# Side-chain chemistry at a nanobody interface with ThiS

The site considered here, on the thiamine biosynthesis protein ThiS from *Chitinophaga*, posed a mixed chemical problem. Aromatic and aliphatic side chains from a strand and a helix lay among polar residues and exposed backbone, so a binder had to cover nonpolar surface without stranding hydrogen-bonding groups. All structures described below were predicted, and every judgement of binding was computed from them rather than measured.

Target sequence: MEIHVNNKLYAVEQGATLATLLQFIQIPSTKGIAIAVNDQVIPKRSWDNVSLSPSDQVTIIRATQGG

Starting nanobody sequence: QVQLVESGGGLVQAGGSLRLSCAASGNISSGYNVGWYRQTPGSQRELVATIQRSKGYDAGNTNYVDSVKGRFTISGDNAKNTVYLQMSSLKPEDTAVYYCNLNTMSASSGRVYAYWGQGTQVTVSS

Predicted structure:
């Protein structure tokens, strides 16, 4: 299935959650980030339990941190 | 089982260029993401760049850490199952062992499986 992350298209599998999505796309740290799905903020405690659907719009916002 | 082999490292003067390759072999399912990481002694591996690889599409979604933006370019060749890191304007602080990482997602569970290469040394002299 296809979803959007920060307006970029990603192919993921059925059963993907916010937590497995972050691991899959190589997000290096969850510290200082907030995530919204379809403009609804999802608290970090729920990321393991939020399943993604086709065409979901995922927005990741992070505090600025240099590499 | 997926195996990754990095190559293209070496010694280069500051301002120079290198191209790293990450060749993947074994059973690779459709859709995976590749990251280049680097590590110096006594530090954790840090992400450098990522690229999304899709079966039948070179989607090309790429991301870079700020310290390498404008200097490094990640790209892929689906026919060879190979991902490249083109490094330009190299600086001594880019000296590290560079690793590639490949993440797949299970179609039955959505779980992520990660594979790592052995690393290739990049040394940038002043």
């Amino acid at each position: 299935m296809e979803i959007h992350v920060n307006n970029k298209l990603y192919a993921v599998e059925q059963g993907a959650t916010l937590a497995t999505l972050l691991q899959f796309i190589q997000i290096p740290s969850t510290k200082g980030i907030a995530i919204a799905v379809n403009d609804q903020v999802i608290p970090k405690r729920s990321w393991d339990n939020v399943s993604l659907s086709p065409s979901d719009q995922v927005t990741i916002i992070r505090a600025t941190q240099g590499g | 089982q997926v195996q990754l082999v990095e190559s293209g490292g070496g010694l280069v003067q500051a301002g120079g260029s290198l191209r790293l390759s990450c060749a993947a072999s074994g059973n690779i399912s459709s859709g995976y993401n590749v990251g280049w990481y680097r590590q110096t002694p006594g530090s954790q591996r840090e992400l450098v760049a990522t690229i999304q690889r899709s079966k039948g599409y070179d989607a090309g979604n790429t991301n870079y850490v700020d310290s390498v933006k404008g200097r490094f370019t990640i790209s892929g060749d689906n026919a060879k199952n190979t991902v490249y890191l083109q490094m330009s304007s190299l600086k001594p602080e880019d000296t590290a062992v560079y690793y590639c990482n490949l993440n797949t997602m299970s179609a039955s569970s959505g779980r992520v499986y990660a594979y790592w290469g052995q690393g290739t040394q990049v040394t940038v002299s002043s």

Residues were numbered sequentially along each chain, not by an antibody scheme. Initially, the binder's CDR3 residues Met105 and Val112 covered target Thr20 and Phe24, framework Asn61 hydrogen-bonded to the backbone of target Leu9, and binder Asn33, Tyr37 and Asn101 bonded to target Gln26. Each design was made from the best one so far, called the template.

## Ser30→Asn + Met105→His + Ala107→Lys

Combining Ser30→Asn in CDR1 with Met105→His + Ala107→Lys in CDR3 made predicted binding far weaker. Met105 had lain against target Val12, Glu13, Ala16, Thr20 and Phe24, while the other two were near Glu13. A rigid, polar histidine may have suited that patch poorly, but no reliable pose emerged and no mutation was isolated.

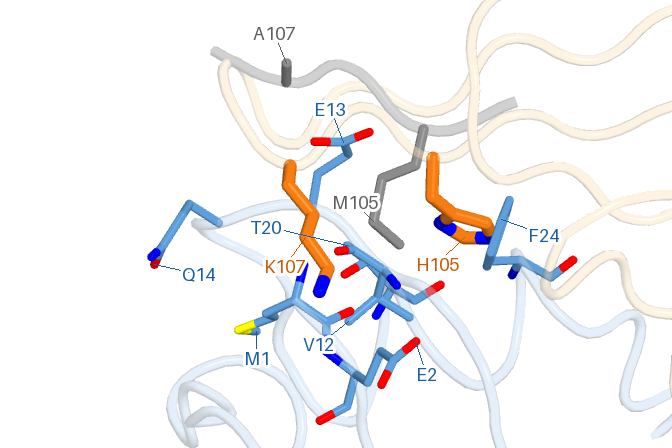
Met105→His + Ala107→Lys laid onto the earlier pose near target Glu13 and Phe24, with old side chains gray, new ones orange and target residues blue. Throughout, dashed lines are the polar contacts of just the one model drawn; a bond that most other predictions lack is treated as absent in the text.

## Gly110→Leu

Predicted affinity was lower with Gly110→Leu in CDR3. The glycine backbone had hydrogen-bonded to target Thr20, whereas the variant could not be placed with confidence. Glycine permits backbone angles that other residues disfavor, and the loop may have needed that freedom.

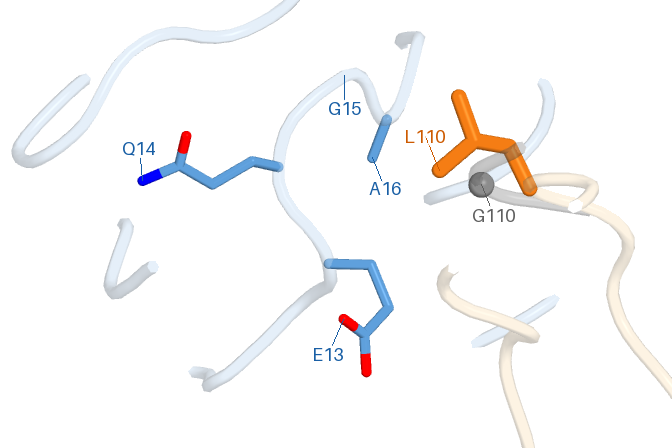
Gly110→Leu beside target Glu13, Gln14, Gly15 and Ala16.

## Gly110→Trp

Gly110→Trp was predicted to destabilize the complex. The pose was uncertain, leaving the fate of the bond to target Thr20 unknown, but an aromatic ring appeared no more welcome than an aliphatic chain.

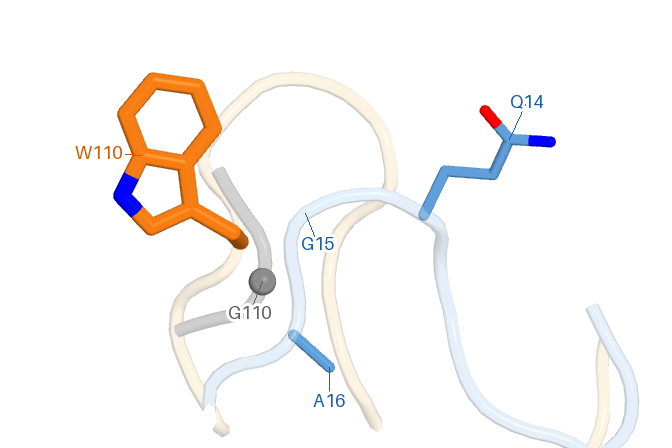
Gly110→Trp near target Gln14, Gly15 and Ala16.

## Val34→Thr

The CDR1 mutation Val34→Thr weakened predicted binding. Valine had only grazed target Gln26, and the variant gave no dependable pose, so contacts did not explain the loss. The added hydroxyl may have disturbed the nanobody's own packing.

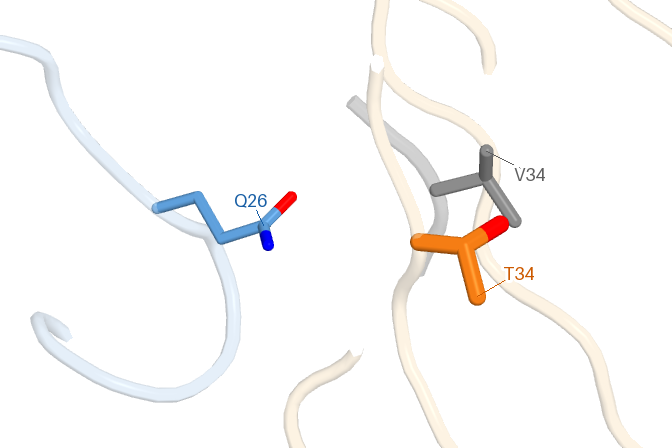
Val34→Thr with target Gln26.

## Gln52→Phe

With Gln52→Phe in CDR2, predicted affinity was higher, and this design became the template. Glutamine had hydrogen-bonded to the backbone of target Leu9 and rested against Tyr10. Phenylalanine gave up that bond but spanned target Tyr10, Ala11 and Phe24, suggesting that nonpolar burial repaid the loss. Meanwhile, binder Asn33 exchanged its bond and packing with target Phe24 for contact with Ile25, and Met105 lost target Thr20.

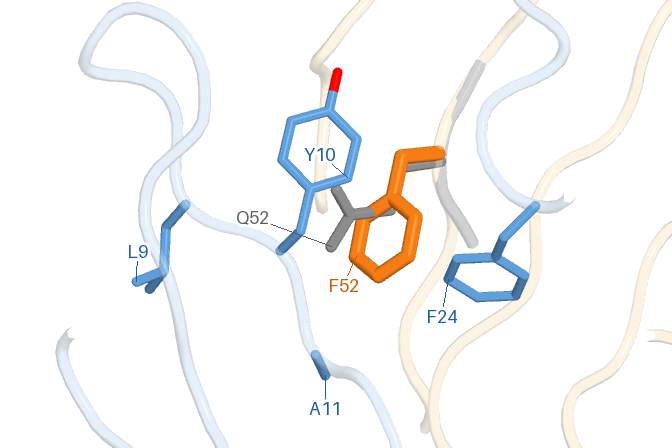
Gln52→Phe among target Leu9, Tyr10, Ala11 and Phe24.

## Gly110→Ser

Gly110→Ser lowered predicted affinity relative to the new template. Glycine had lightly touched target Glu13 through Ala16 and Thr20, while serine skimmed only Gly15 and Thr20. Although Met105 regained target Thr20, even this small side chain seemed costly.

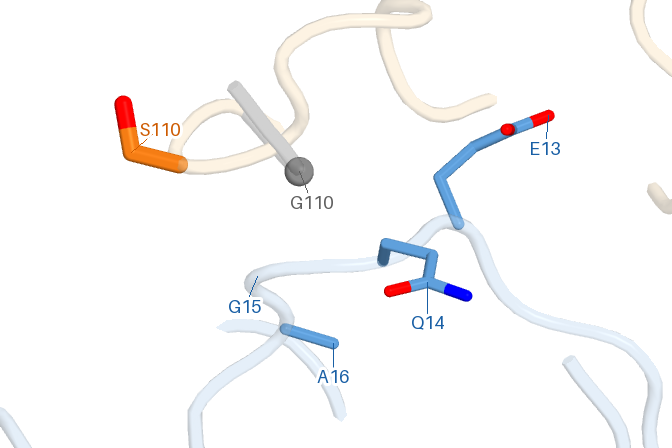
Gly110→Ser alongside target Glu13 through Ala16.

## Gly31→Asn + Asn33→Val + Asn103→Arg

Predicted binding was far stronger with Gly31→Asn + Asn33→Val + Asn103→Arg, and all three were carried forward. In CDR1, Asn31 settled against target Ala11, which glycine had scarcely reached. Val33 extended that position's packing from target Ile25 to Phe24 and Gln26, and its backbone bonded to Gln26. In CDR3, Arg103 kept the bond to the target Gln23 backbone and the contact with Gln26, but left Phe24.

Elsewhere, binder Tyr57 reached target Ala11, Asn63 bonded to target Tyr10 and Met105 recovered target Thr20, while Asn101 lost a bond to target Gln26. Valine plausibly suited the nonpolar end of the helix, but the gain could not be assigned to any single mutation.

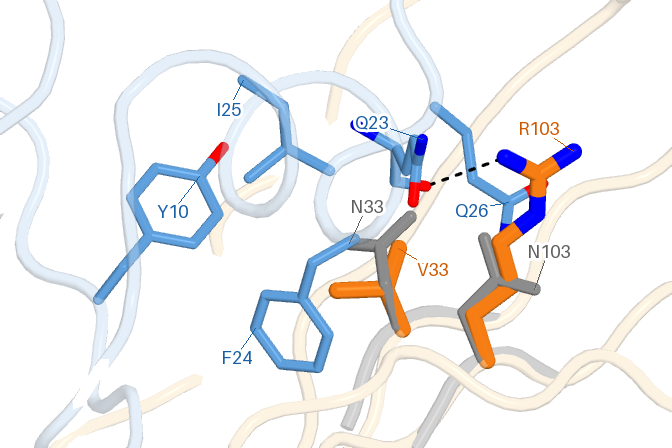
Asn33→Val + Asn103→Arg with target Tyr10 and Gln23 through Gln26.

## Phe52→Met

Phe52→Met gave weaker predicted binding. Methionine still met target Tyr10, Ala11 and Phe24, but binder Tyr57 lost its packing against target Glu2 and Ala11. A rigid ring may have fitted the aromatic patch and supported CDR2 better than a flexible chain.

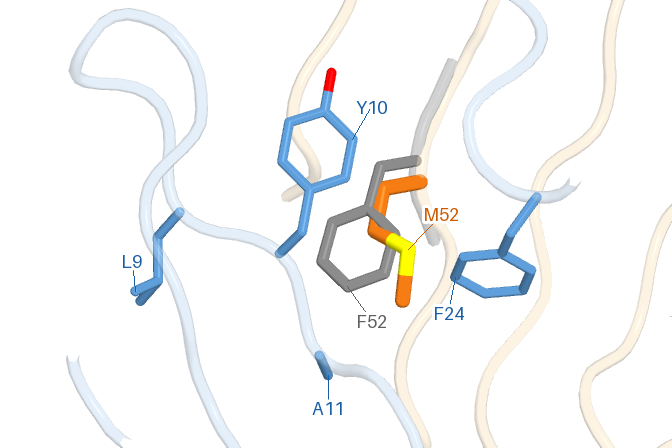
Phe52→Met near target Tyr10, Ala11 and Phe24.

## Thr50→Ile

The CDR2 mutation Thr50→Ile was predicted to destabilize the complex greatly. Threonine had brushed target Ile25 and Gln26, whereas isoleucine pressed against Gln26. Binder Asn101 regained its bond to that glutamine, but Asn63 lost its bond to target Tyr10. The extra bulk perhaps shifted the binder away from a better arrangement.

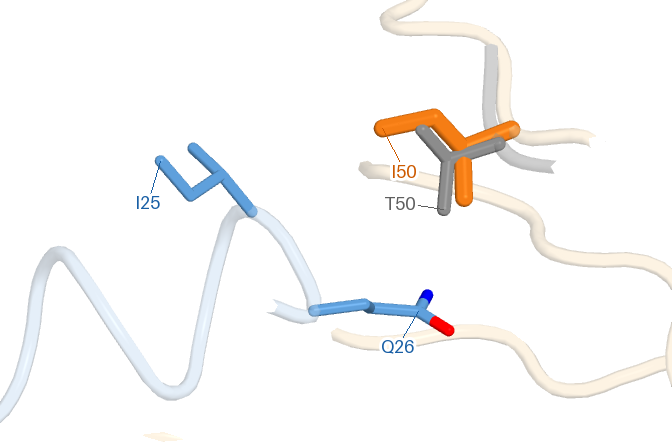
Thr50→Ile beside target Ile25 and Gln26.

## Ser109→Thr

Predicted affinity was essentially unchanged by Ser109→Thr in CDR3, and the template kept serine. Neither residue made a persistent contact with the target, consistent with the indifference to an added methyl group.

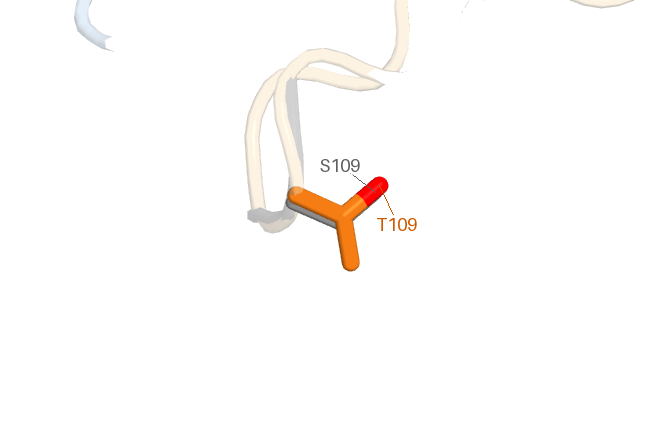
Ser109→Thr, with no target residue close enough to be drawn.

## Asn31→Tyr + Tyr32→Glu + Tyr57→Leu

The design carrying Asn31→Tyr + Tyr32→Glu + Tyr57→Leu had much lower predicted affinity. Tyr31 reached beyond target Ala11 to Val12 and Glu13, and position 32 remained marginal to target Phe24. In CDR2, Leu57 only grazed target Glu2 and Ala11, where tyrosine had packed. The lost ring or the new charge could have contributed, but their effects were not separated.

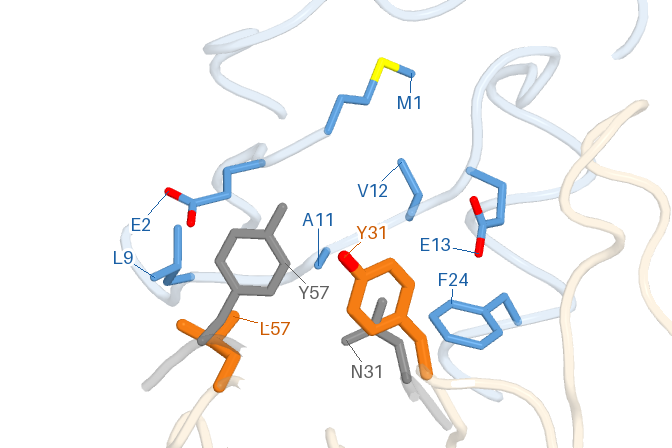
Asn31→Tyr + Tyr57→Leu with target Glu2, Ala11, Val12 and Glu13.

## Asn31→Thr + Gly35→Ala + Tyr57→Asp

Together, Asn31→Thr + Gly35→Ala + Tyr57→Asp weakened predicted binding sharply. Thr31 loosened the contact with target Ala11, Ala35 in CDR1 stayed peripheral to target Gln26, and Asp57 lost steady contact, perhaps repelled by target Glu2. Binder Val33 also lost its packing and backbone bond with Gln26, although Asn101 regained a bond there. Any of these losses could have mattered.

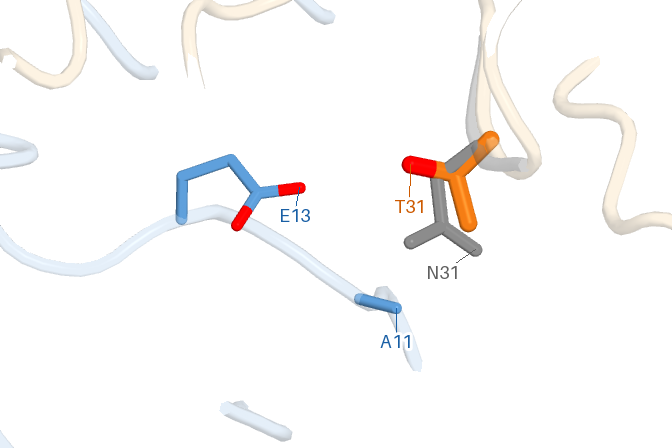
Asn31→Thr near target Ala11 and Glu13.

## Tyr57→Phe

Tyr57→Phe left predicted binding about the same and was not carried forward. The ring's contacts moved from target Glu2 and Ala11 to Leu9, Tyr10 and Ala11. The hydroxyl therefore seemed dispensable while an aromatic ring lay along the strand.

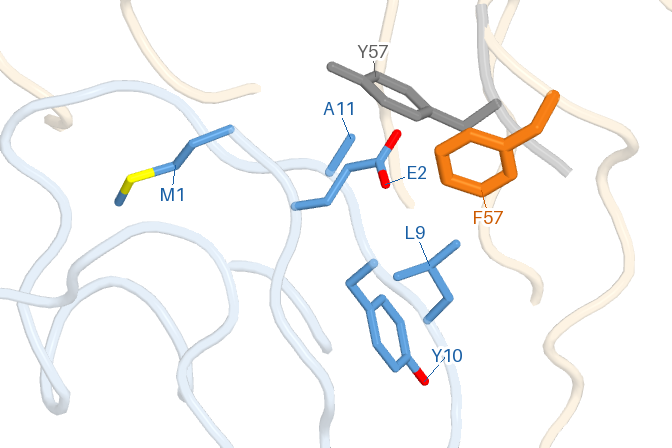
Tyr57→Phe with target Glu2, Leu9, Tyr10 and Ala11.

## Tyr57→Ile + Asp58→Tyr + Gly110→His

A large destabilization was predicted for Tyr57→Ile + Asp58→Tyr + Gly110→His. Ile57 lost target Glu2 and Ala11, position 58 remained without steady contact, and His110 leaned on target Gly15, where glycine had skimmed Gln14 and Thr20. Binder Asn63 lost its bond to target Tyr10 as Asn101 regained one to Gln26. Removing either the ring or the glycine was a plausible cause.

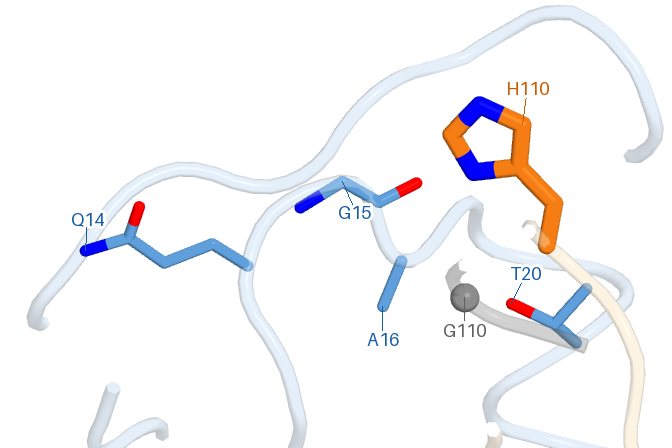
Gly110→His beside target Gln14, Gly15, Ala16 and Thr20.

## Tyr32→Phe + Thr50→Ile + Phe52→Leu

Predicted affinity was far lower after Tyr32→Phe + Thr50→Ile + Phe52→Leu. Of the replaced residues, only Phe52 had packed firmly against the target, and no trustworthy pose showed the new contacts. Thr50→Ile had been very costly alone, so little could be inferred about the other two.

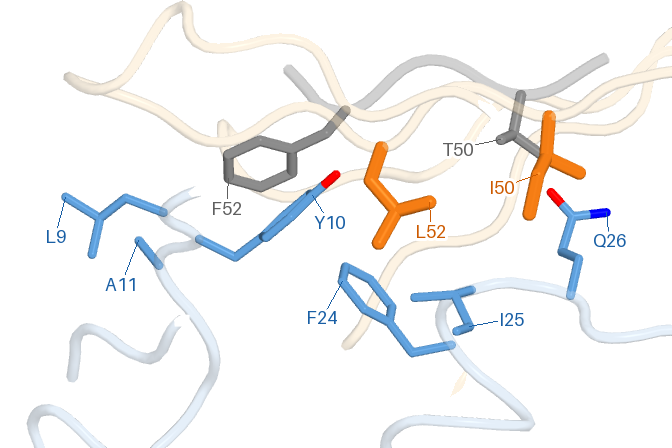
Thr50→Ile + Phe52→Leu with target Tyr10, Ala11, Phe24 and Gln26.

## Gly110→Ser on the later template

Applied to the later template, Gly110→Ser gave weaker predicted binding. Glycine had only brushed target Gln14 and Thr20, whereas serine lay against Gly15 and hydrogen-bonded to the backbones of Gln14, Gly15 and Ala16. These added contacts did not explain the decline; loop strain or the cost of displacing water may have outweighed them.

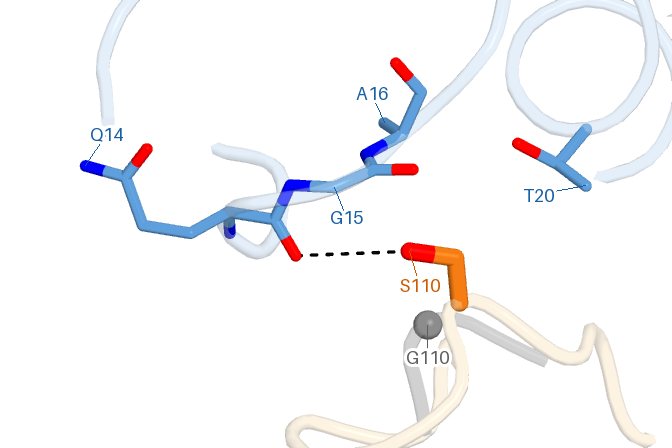
Gly110→Ser near target Gln14, Gly15, Ala16 and Thr20.

## Phe52→Lys

Phe52→Lys was predicted to destabilize the complex severely. The ring spanning target Tyr10, Ala11 and Phe24 was gone, and no convincing pose was found. Burying a charge against that largely nonpolar surface was probably unfavorable.

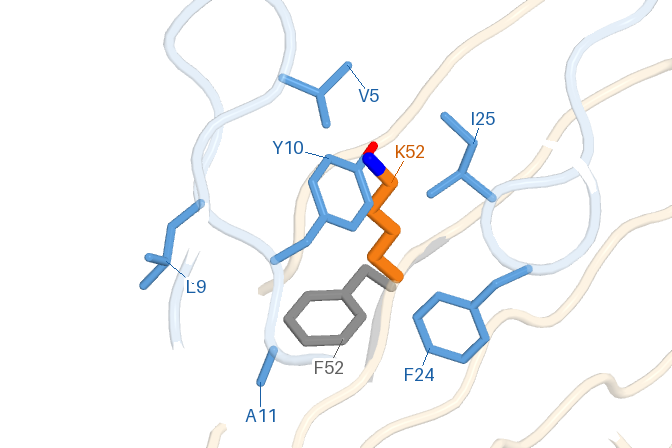
Phe52→Lys laid onto the earlier pose among target Tyr10, Ala11, Phe24 and Ile25.

## Gly31→Asn + Asn33→Val + Gln52→Phe + Asn103→Arg

The best design overall carried these four mutations. Its predicted binding was far stronger than that of the starting nanobody, although confidence in its modelled interface was moderate.

Final sequence: QVQLVESGGGLVQAGGSLRLSCAASGNISSNYVVGWYRQTPGSQRELVATIFRSKGYDAGNTNYVDSVKGRFTISGDNAKNTVYLQMSSLKPEDTAVYYCNLRTMSASSGRVYAYWGQGTQVTVSS

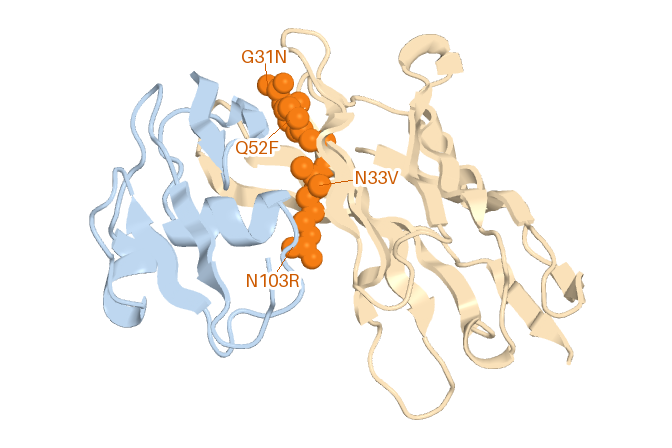
The final complex, with the target pale blue, the binder pale orange and side chains that differ from the start as orange spheres.

The predictions favored nonpolar coverage of target Tyr10, Ala11 and Phe24. Phenylalanine was the best residue tried at binder position 52, and either tyrosine or phenylalanine served at 57. Val33, Met105 and Val112 completed the packing around target Phe24, though none was tested alone. Polar binder groups surrounded this core: Tyr37 and the backbones of Val33 and Asn101 bonded to target Gln26, Arg103 to the target Gln23 backbone, and residues 61 to 63 to the target strand from Lys8 to Tyr10.

The predictions also favored keeping Gly110, Thr50 and Val34. They disfavored a flexible or positively charged side chain at 52, isoleucine at 50, every replacement tried at 110, and the combinations that removed the ring at 57. Additional contacts alone did not ensure higher predicted affinity.